Student: The target is an archaeal type II toxin-antitoxin system mRNA interferase toxin of the RelE/StbE family.

Target sequence: MKQNKPPLEPYFFEIKSDLEKKLIKLKKRDPLLFTRVKKKISEIIVNPTHYKPLKHGLKSIRRVHLDPYVLTFILHEDEQLVEFLDFDHHDKIYL

Starting minibinder: MEFTLTKDPEESLEKVMEVIEEAAKKHNPEEPETIKFKLKDPKRFLENLKKYIRKRGISFFNEDGEPVIIRFYVDKDYLKVELS

In silico complex, binder last:
Amino acid sequence: MKQNKPPLEPYFFEIKSDLEKKLIKLKKRDPLLFTRVKKKISEIIVNPTHYKPLKHGLKSIRRVHLDPYVLTFILHEDEQLVEFLDFDHHDKIYL
Amino acid sequence: MEFTLTKDPEESLEKVMEVIEEAAKKHNPEEPETIKFKLKDPKRFLENLKKYIRKRGISFFNEDGEPVIIRFYVDKDYLKVELS
Repeated sequence: MKQNKPPLEPYFFEIKSDLEKKLIKLKKRDPLLFTRVKKKISEIIVNPTHYKPLKHGLKSIRRVHLDPYVLTFILHEDEQLVEFLDFDHHDKIYL
Repeated sequence: MEFTLTKDPEESLEKVMEVIEEAAKKHNPEEPETIKFKLKDPKRFLENLKKYIRKRGISFFNEDGEPVIIRFYVDKDYLKVELS
């Protein structure tokens, strides 16, 4: 007899201070895009492992597209924490 | 909204977290919100607050389950907390 799976909870998240500044400005200039970013954050923190990291050996930075923009984050699995790093046009997020 | 914190640093931390958590629960994403805490040495307090939040894995959500983005900054004798 299998037991019920434990309920899944969202990961905790942090926003790097440079990204915080960008998002506050974005809310004023383009509130619809800001809403899309918040919705994407909500989706990411529920299942952050869904998004593959960039190349091995690079901090495990993960990218999510909100064309023409990209949102980047690091997953800290030992802390159940998603650290959001940057949001910018894909041409400006170079790796 | 403004609070003056003159008590022990640990009691001030508990009060700040209580206020922020309550404000985040009720936060309307269409309305910007700033909370001000007047306290001695807000720069040092903010450093400790950020460490506490990171160590305990604390995130803020409103009652609809939407993430609330919190920005902390210091302005003279104030710790200001901006909710978005």

Tutor: All the structures and binding outcomes here are predictions, with no experimental measurements behind them.

Student: What does S59->W do in one of the binder's loops?

Tutor: It comes out behind in the prediction. S59 rests against the target's F12 and F13 and hydrogen bonds to the F13 backbone. With tryptophan, the binder has no reliable placement. Losing the small hydroxyl and having to fit a bulky ring could both contribute.

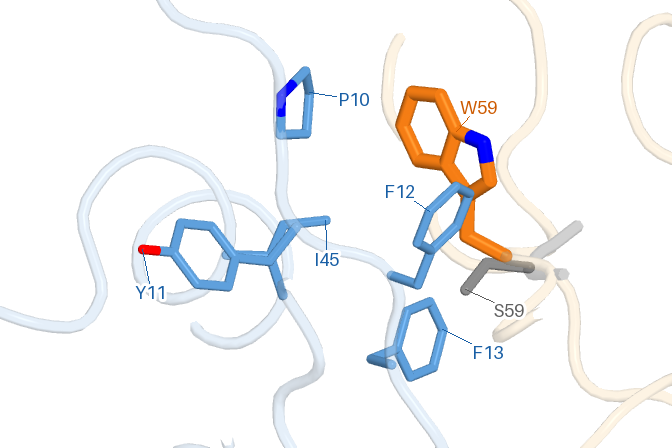
S59->W is shown near target F12, F13 and I45, with the old side chain gray, the new one orange and target residues blue. Here and below, any dashes link polar atoms that lie close in one sampled model; the text counts only contacts that most of the models share.

Student: And S84->A, on strand 4?

Tutor: That is expected to help greatly, and the variant becomes the parent for further changes. Alanine keeps the backbone hydrogen bond to target K38 and adds packing against K27 and F34, a surface that probably suits a methyl better than a hydroxyl. Elsewhere, binder K50 gains a hydrogen bond to target S17 and binder R71 reaches target E20 and K21, although binder E82 leaves target I24.

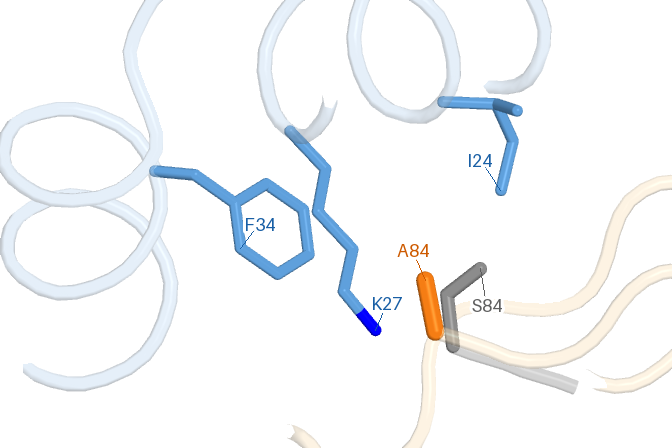
S84->A is shown with target I24, K27 and F34.

Student: How does the loop change P67->K fare?

Tutor: It falls far behind in the prediction. The parent's proline nestles against target F13 and I41, with a backbone hydrogen bond to K38. The variant has no dependable pose, perhaps because a long, charged chain fits poorly against those nonpolar residues.

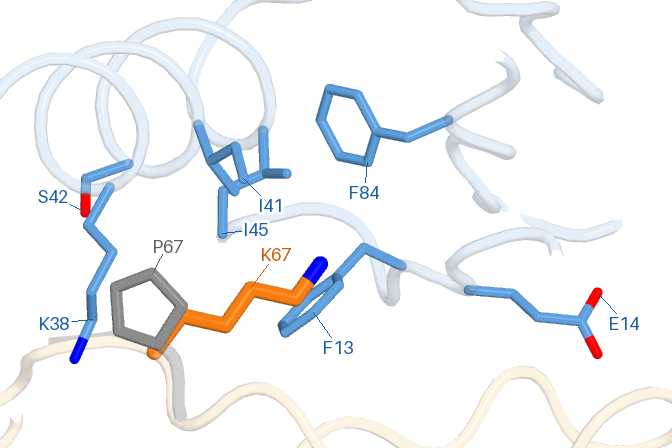
P67->K is laid onto the parent's pose near target F13, K38 and I41.

Student: What about P67->Y/A84->K?

Tutor: The pair is expected to hurt badly. Two compact residues, one against target F13 and I41 and the other against target K27 and F34, become much larger, and no convincing complex emerges. Crowding is plausible at either site, but I cannot separate the two effects.

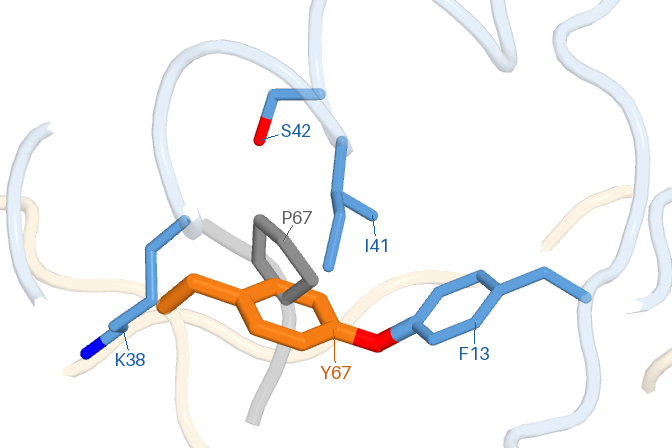
P67->Y is shown with target F13, K38, I41 and S42.

Student: And A84->V alone?

Tutor: Valine comes out behind in the prediction. It keeps the contacts with target F34 and K38 but touches I24 in place of K27. The bond from binder K50 to target S17 disappears, as does the packing of binder I69 on target L23 and binder R71 on target E20. The branched side chain may nudge the neighbouring interface out of place.

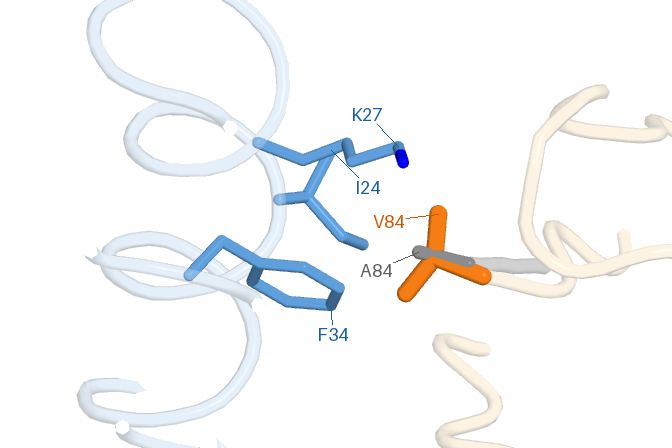
A84->V is shown with target I24, K27 and F34.

Student: What happens with K76->E/A84->G?

Tutor: That is expected to hurt. Glycine retains the backbone bond to target K38 but gives up the packing on K27 and F34, and binder I69 loses touch with target K38. Loop position 76 has no lasting target contact with either residue. The missing methyl is the natural suspect, though the charge reversal may matter too.

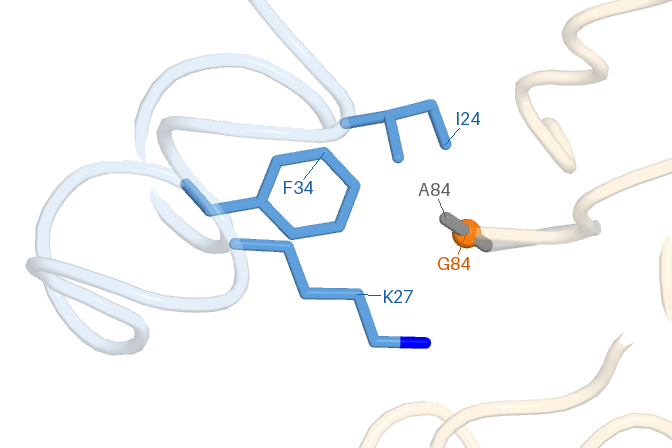
A84->G is shown with target I24, K27 and F34.

Student: How about R71->I/F72->W, on strand 3?

Tutor: The prediction puts it behind the parent. R71 spans target E20, K21 and I24, whereas isoleucine reaches only I24. Either ring at 72 merely grazes target E20. The pose also shifts: binder P67 trades target I41 and K38 for S42 and I45, binder P29 loses its backbone bond to target K27, and binder R54 gains a salt bridge to target E83. Neither change can be blamed alone.

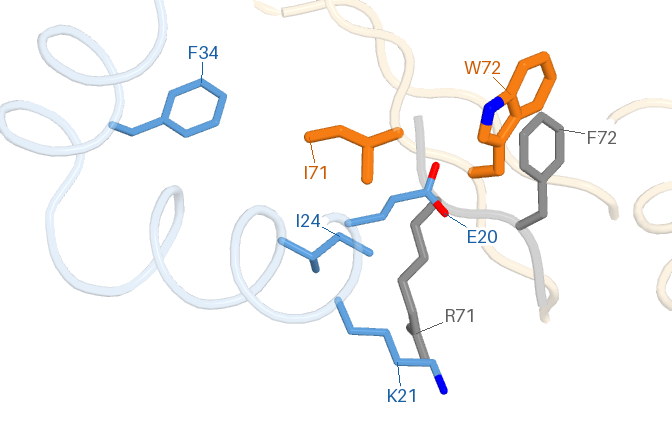
R71->I/F72->W is shown with target E20, K21, I24 and F34.

Student: And I69->V/E82->R, on strands 3 and 4?

Tutor: This variant lands far behind in the prediction, without a trustworthy pose. I69 sits among target I15, L23, F34 and K38, while E82 only brushes target I24 and K28. Valine may underfill that largely nonpolar patch, and arginine may be repelled by K28.

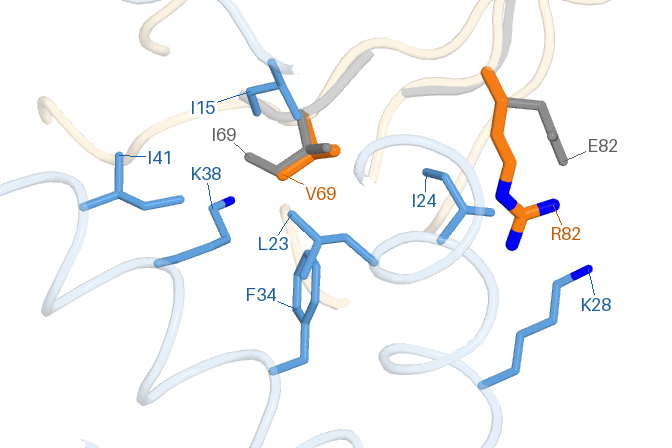
I69->V/E82->R is laid onto the parent's pose near target I15, L23, I24, K28 and F34.

Student: What does F72->L do?

Tutor: It comes out about level in the prediction, so the parent stays. Leucine, like phenylalanine, hardly meets target E20, suggesting that the ring adds little. Elsewhere, binder P67 picks up target S42 and binder E82 picks up target I24, while binder I69 and A84 lose their packing on target K38 and K27, respectively.

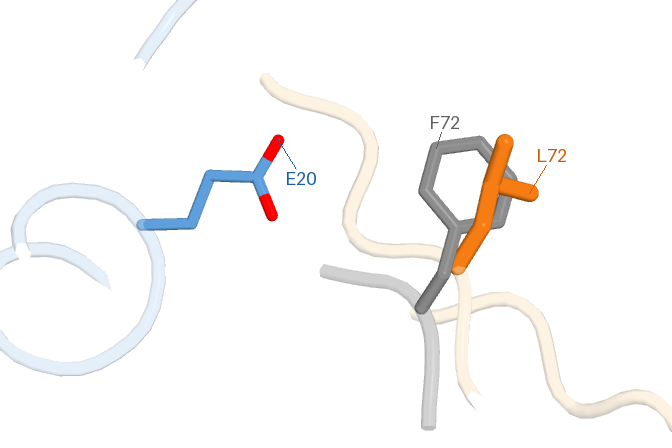
F72->L is shown with target E20.

Student: And R71->D?

Tutor: Aspartate is expected to hurt. It still touches target I24 but no longer packs against E20 and K21, and it puts a negative charge near E20. Arginine has its own like-charge neighbour in target K21, yet its longer reach seems to outweigh that cost.

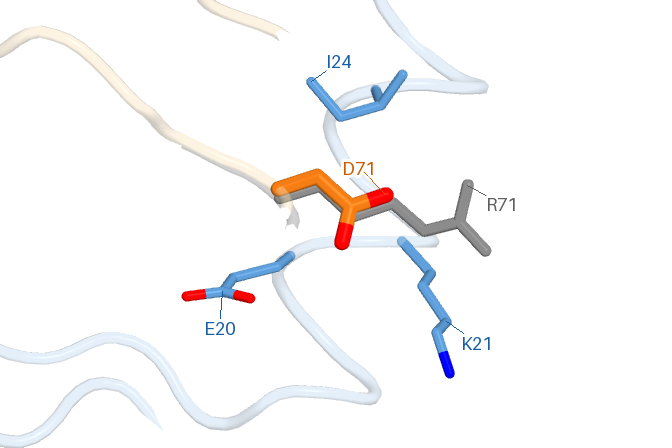
R71->D is shown with target E20, K21 and I24.

Student: What comes of I69->R?

Tutor: It ends up far behind in the prediction, with no settled binding mode. Isoleucine covers the nonpolar target residues I15, L23 and F34. Burying arginine there would probably strip water from its charge with little compensation.

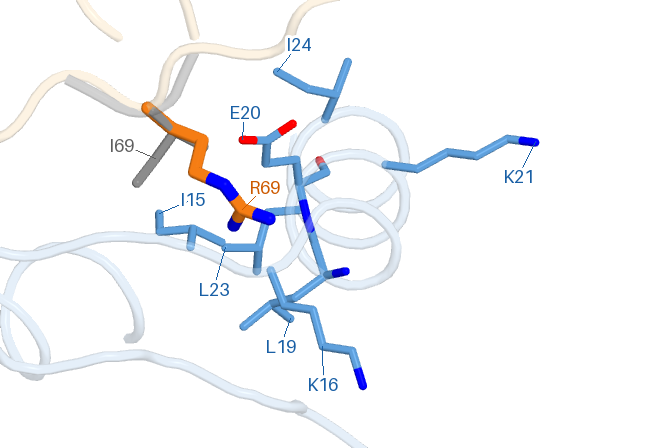
I69->R is laid onto the parent's pose near target I15, L23 and I24.

Student: And P67->R?

Tutor: That is expected to hurt severely. Proline's fit against target F13 and I41 gives way to an uncertain placement of the binder. As with lysine, a long, positive side chain seems ill suited to this spot.

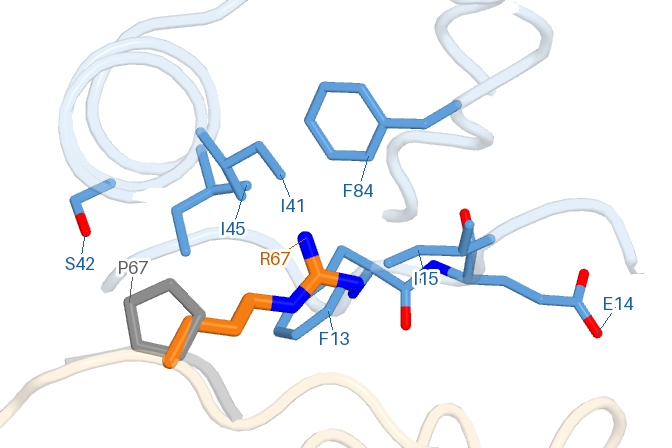
P67->R is laid onto the parent's pose near target F13, I41 and I45.

Student: How does E82->Q compare?

Tutor: The prediction is essentially unchanged, and the change is not kept. Glutamine packs against target I24, where glutamate only skims I24 and K28. The negative charge here appears dispensable.

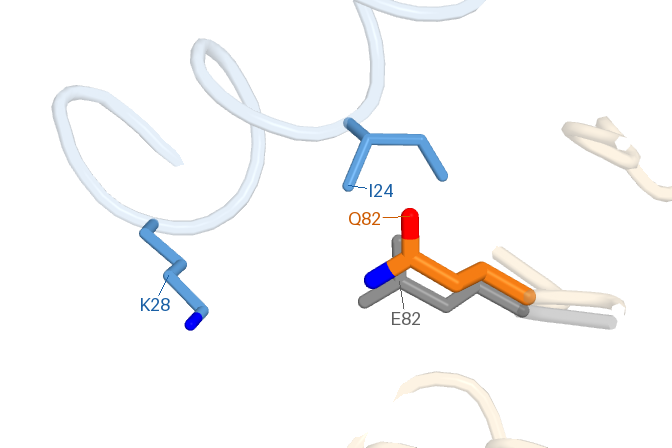
E82->Q is shown with target I24 and K28.

Student: What about F72->K?

Tutor: It comes out far ahead in the prediction and becomes the parent, carrying S84->A with it. Where phenylalanine scarcely reaches target E20, lysine forms a salt bridge. Binder E82 regains target I24, while binder I69 and A84 lose their packing on target K38 and K27. Those same shifts accompany leucine without any benefit, which points to the charge pair as the likely reason.

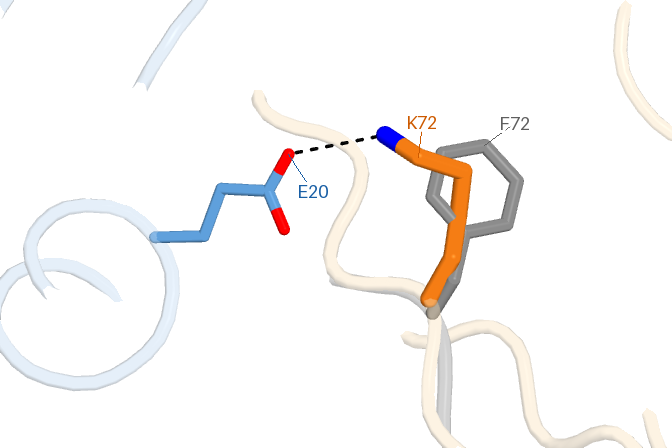
F72->K is shown with target E20.

Student: And R54->K/I69->R?

Tutor: Together they are expected to hurt greatly, and no credible pose results. R54, on helix 2, lies against target E14 and L81 and forms salt bridges with E14 and E79. Lysine keeps the charge but changes its reach and shape. Since I69->R alone does so poorly in the previous parent, presumably by putting charge on the nonpolar patch, this says little about lysine at 54.

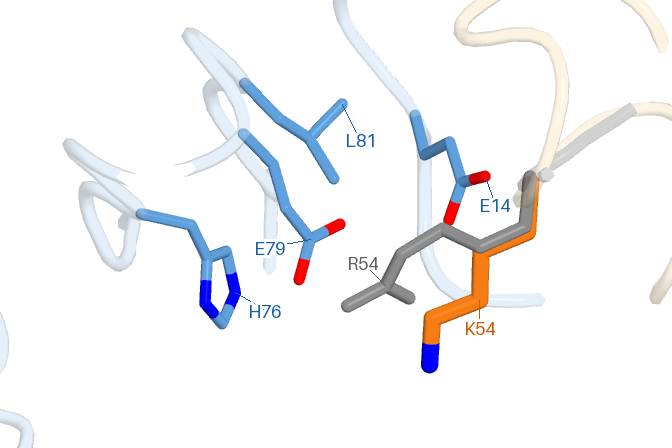
R54->K is laid onto the parent's pose near target E14, H76, E79 and L81.

Student: What does P67->S do?

Tutor: The prediction places it far behind. Serine keeps the contact with target F13 and the backbone bond to K38, but loses I41. Being small is evidently not enough. Proline probably supplies both a nonpolar surface and a restraint on the loop's shape.

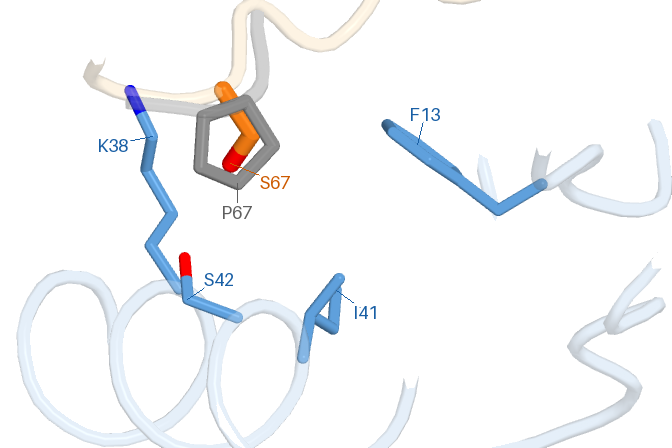
P67->S is shown with target F13, K38, I41 and S42.

Student: How about I70->V/R71->P, on strand 3?

Tutor: It trails far behind in the prediction, and its placement is unresolved. In the parent, I70 makes only glancing contact with target E20, while R71 lies across target E20, K21 and I24. Proline lacks that reach and has no backbone NH for strand pairing, so it may distort the sheet, though its effect is not isolated.

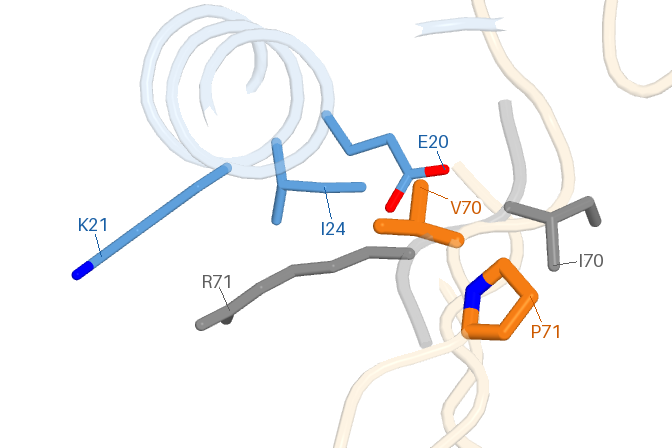
I70->V/R71->P is laid onto the parent's pose near target E20, K21 and I24.

Student: And V19->I/P32->I?

Tutor: This is expected to help, and both changes enter the parent. In its loop, P32 has no steady hold on the target, but isoleucine packs against target K27 and K28, plausibly along their hydrocarbon stems. Binder E31 also gains a backbone hydrogen bond to target K27. Position 19, on helix 1, makes no lasting contact before or after. The loop offers the visible explanation, but neither change appears on its own.

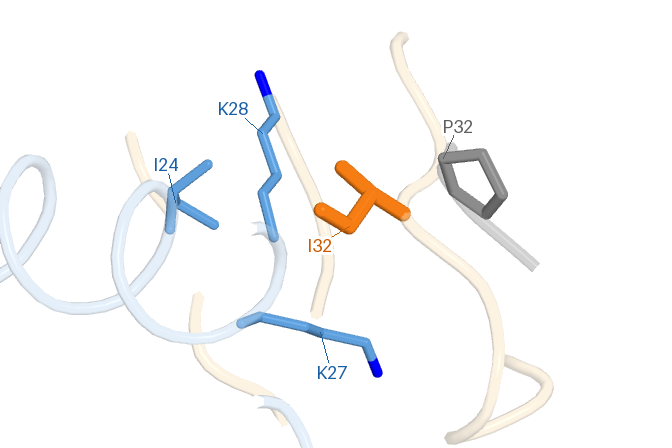
P32->I is shown with target I24, K27 and K28.

Student: What happens with E30->W/I69->W?

Tutor: The variant comes out far behind in the prediction, with no well-defined complex. Loop residue E30 only grazes target K27, whereas I69 fits against target I15, L23 and F34. Tryptophan may be too large for that patch despite being hydrophobic, although the change at 30 could contribute.

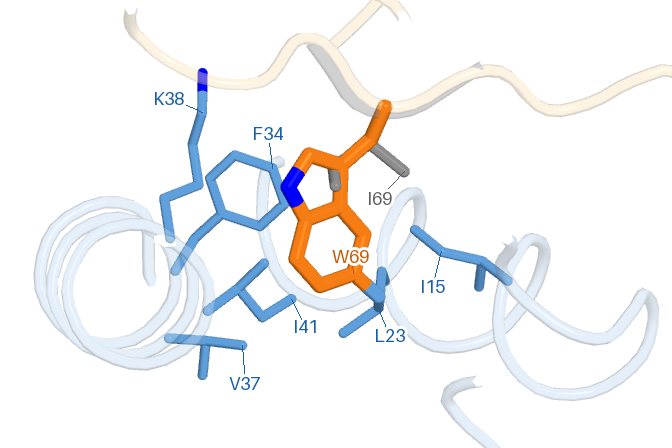
I69->W is shown with target I15, L23 and F34.

Student: Which design is best overall?

Tutor: The one carrying V19->I/P32->I/F72->K/S84->A. It comes out far ahead of the start in the prediction, with a confidently modelled interface.

Its sequence: MEFTLTKDPEESLEKVMEIIEEAAKKHNPEEIETIKFKLKDPKRFLENLKKYIRKRGISFFNEDGEPVIIRKYVDKDYLKVELA

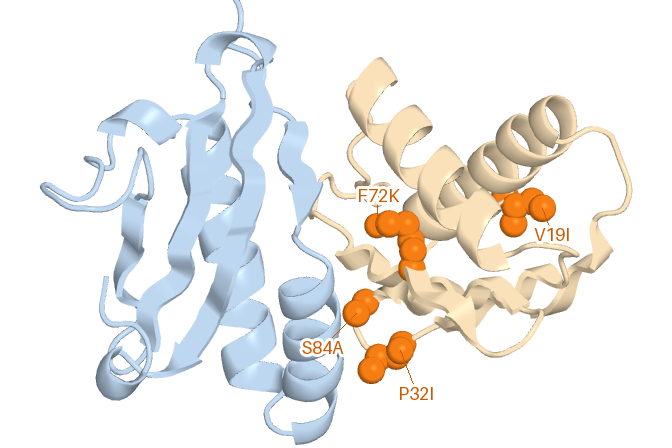
The whole final complex is shown with the target pale blue, the binder pale orange and side chains that differ from the start as orange spheres.

Student: So what does this target want from a binder?

Tutor: The predictions favor a closely fitted nonpolar centre: proline at 67 against target F13 and I41, isoleucine at 69 against target I15, L23 and F34, and alanine at 84 against target F34. Serine at 59 bonds to the target's F13 backbone, and binder F61, never varied, covers target F13 and I45.

Around that centre, they favor long, positive side chains near the target's acids: lysine at 72 for E20, arginine at 71 across E20, K21 and I24, and, on the evidence of its contacts, arginine at 54 for E14 and E79. Isoleucine at 32, favored together with isoleucine at 19, extends the interface over target K27 and K28. Position 82 accepts glutamate or glutamine.

They argue against replacing P67, putting arginine at 69 or tryptophan at 59, shortening R71, and going larger than alanine at 84.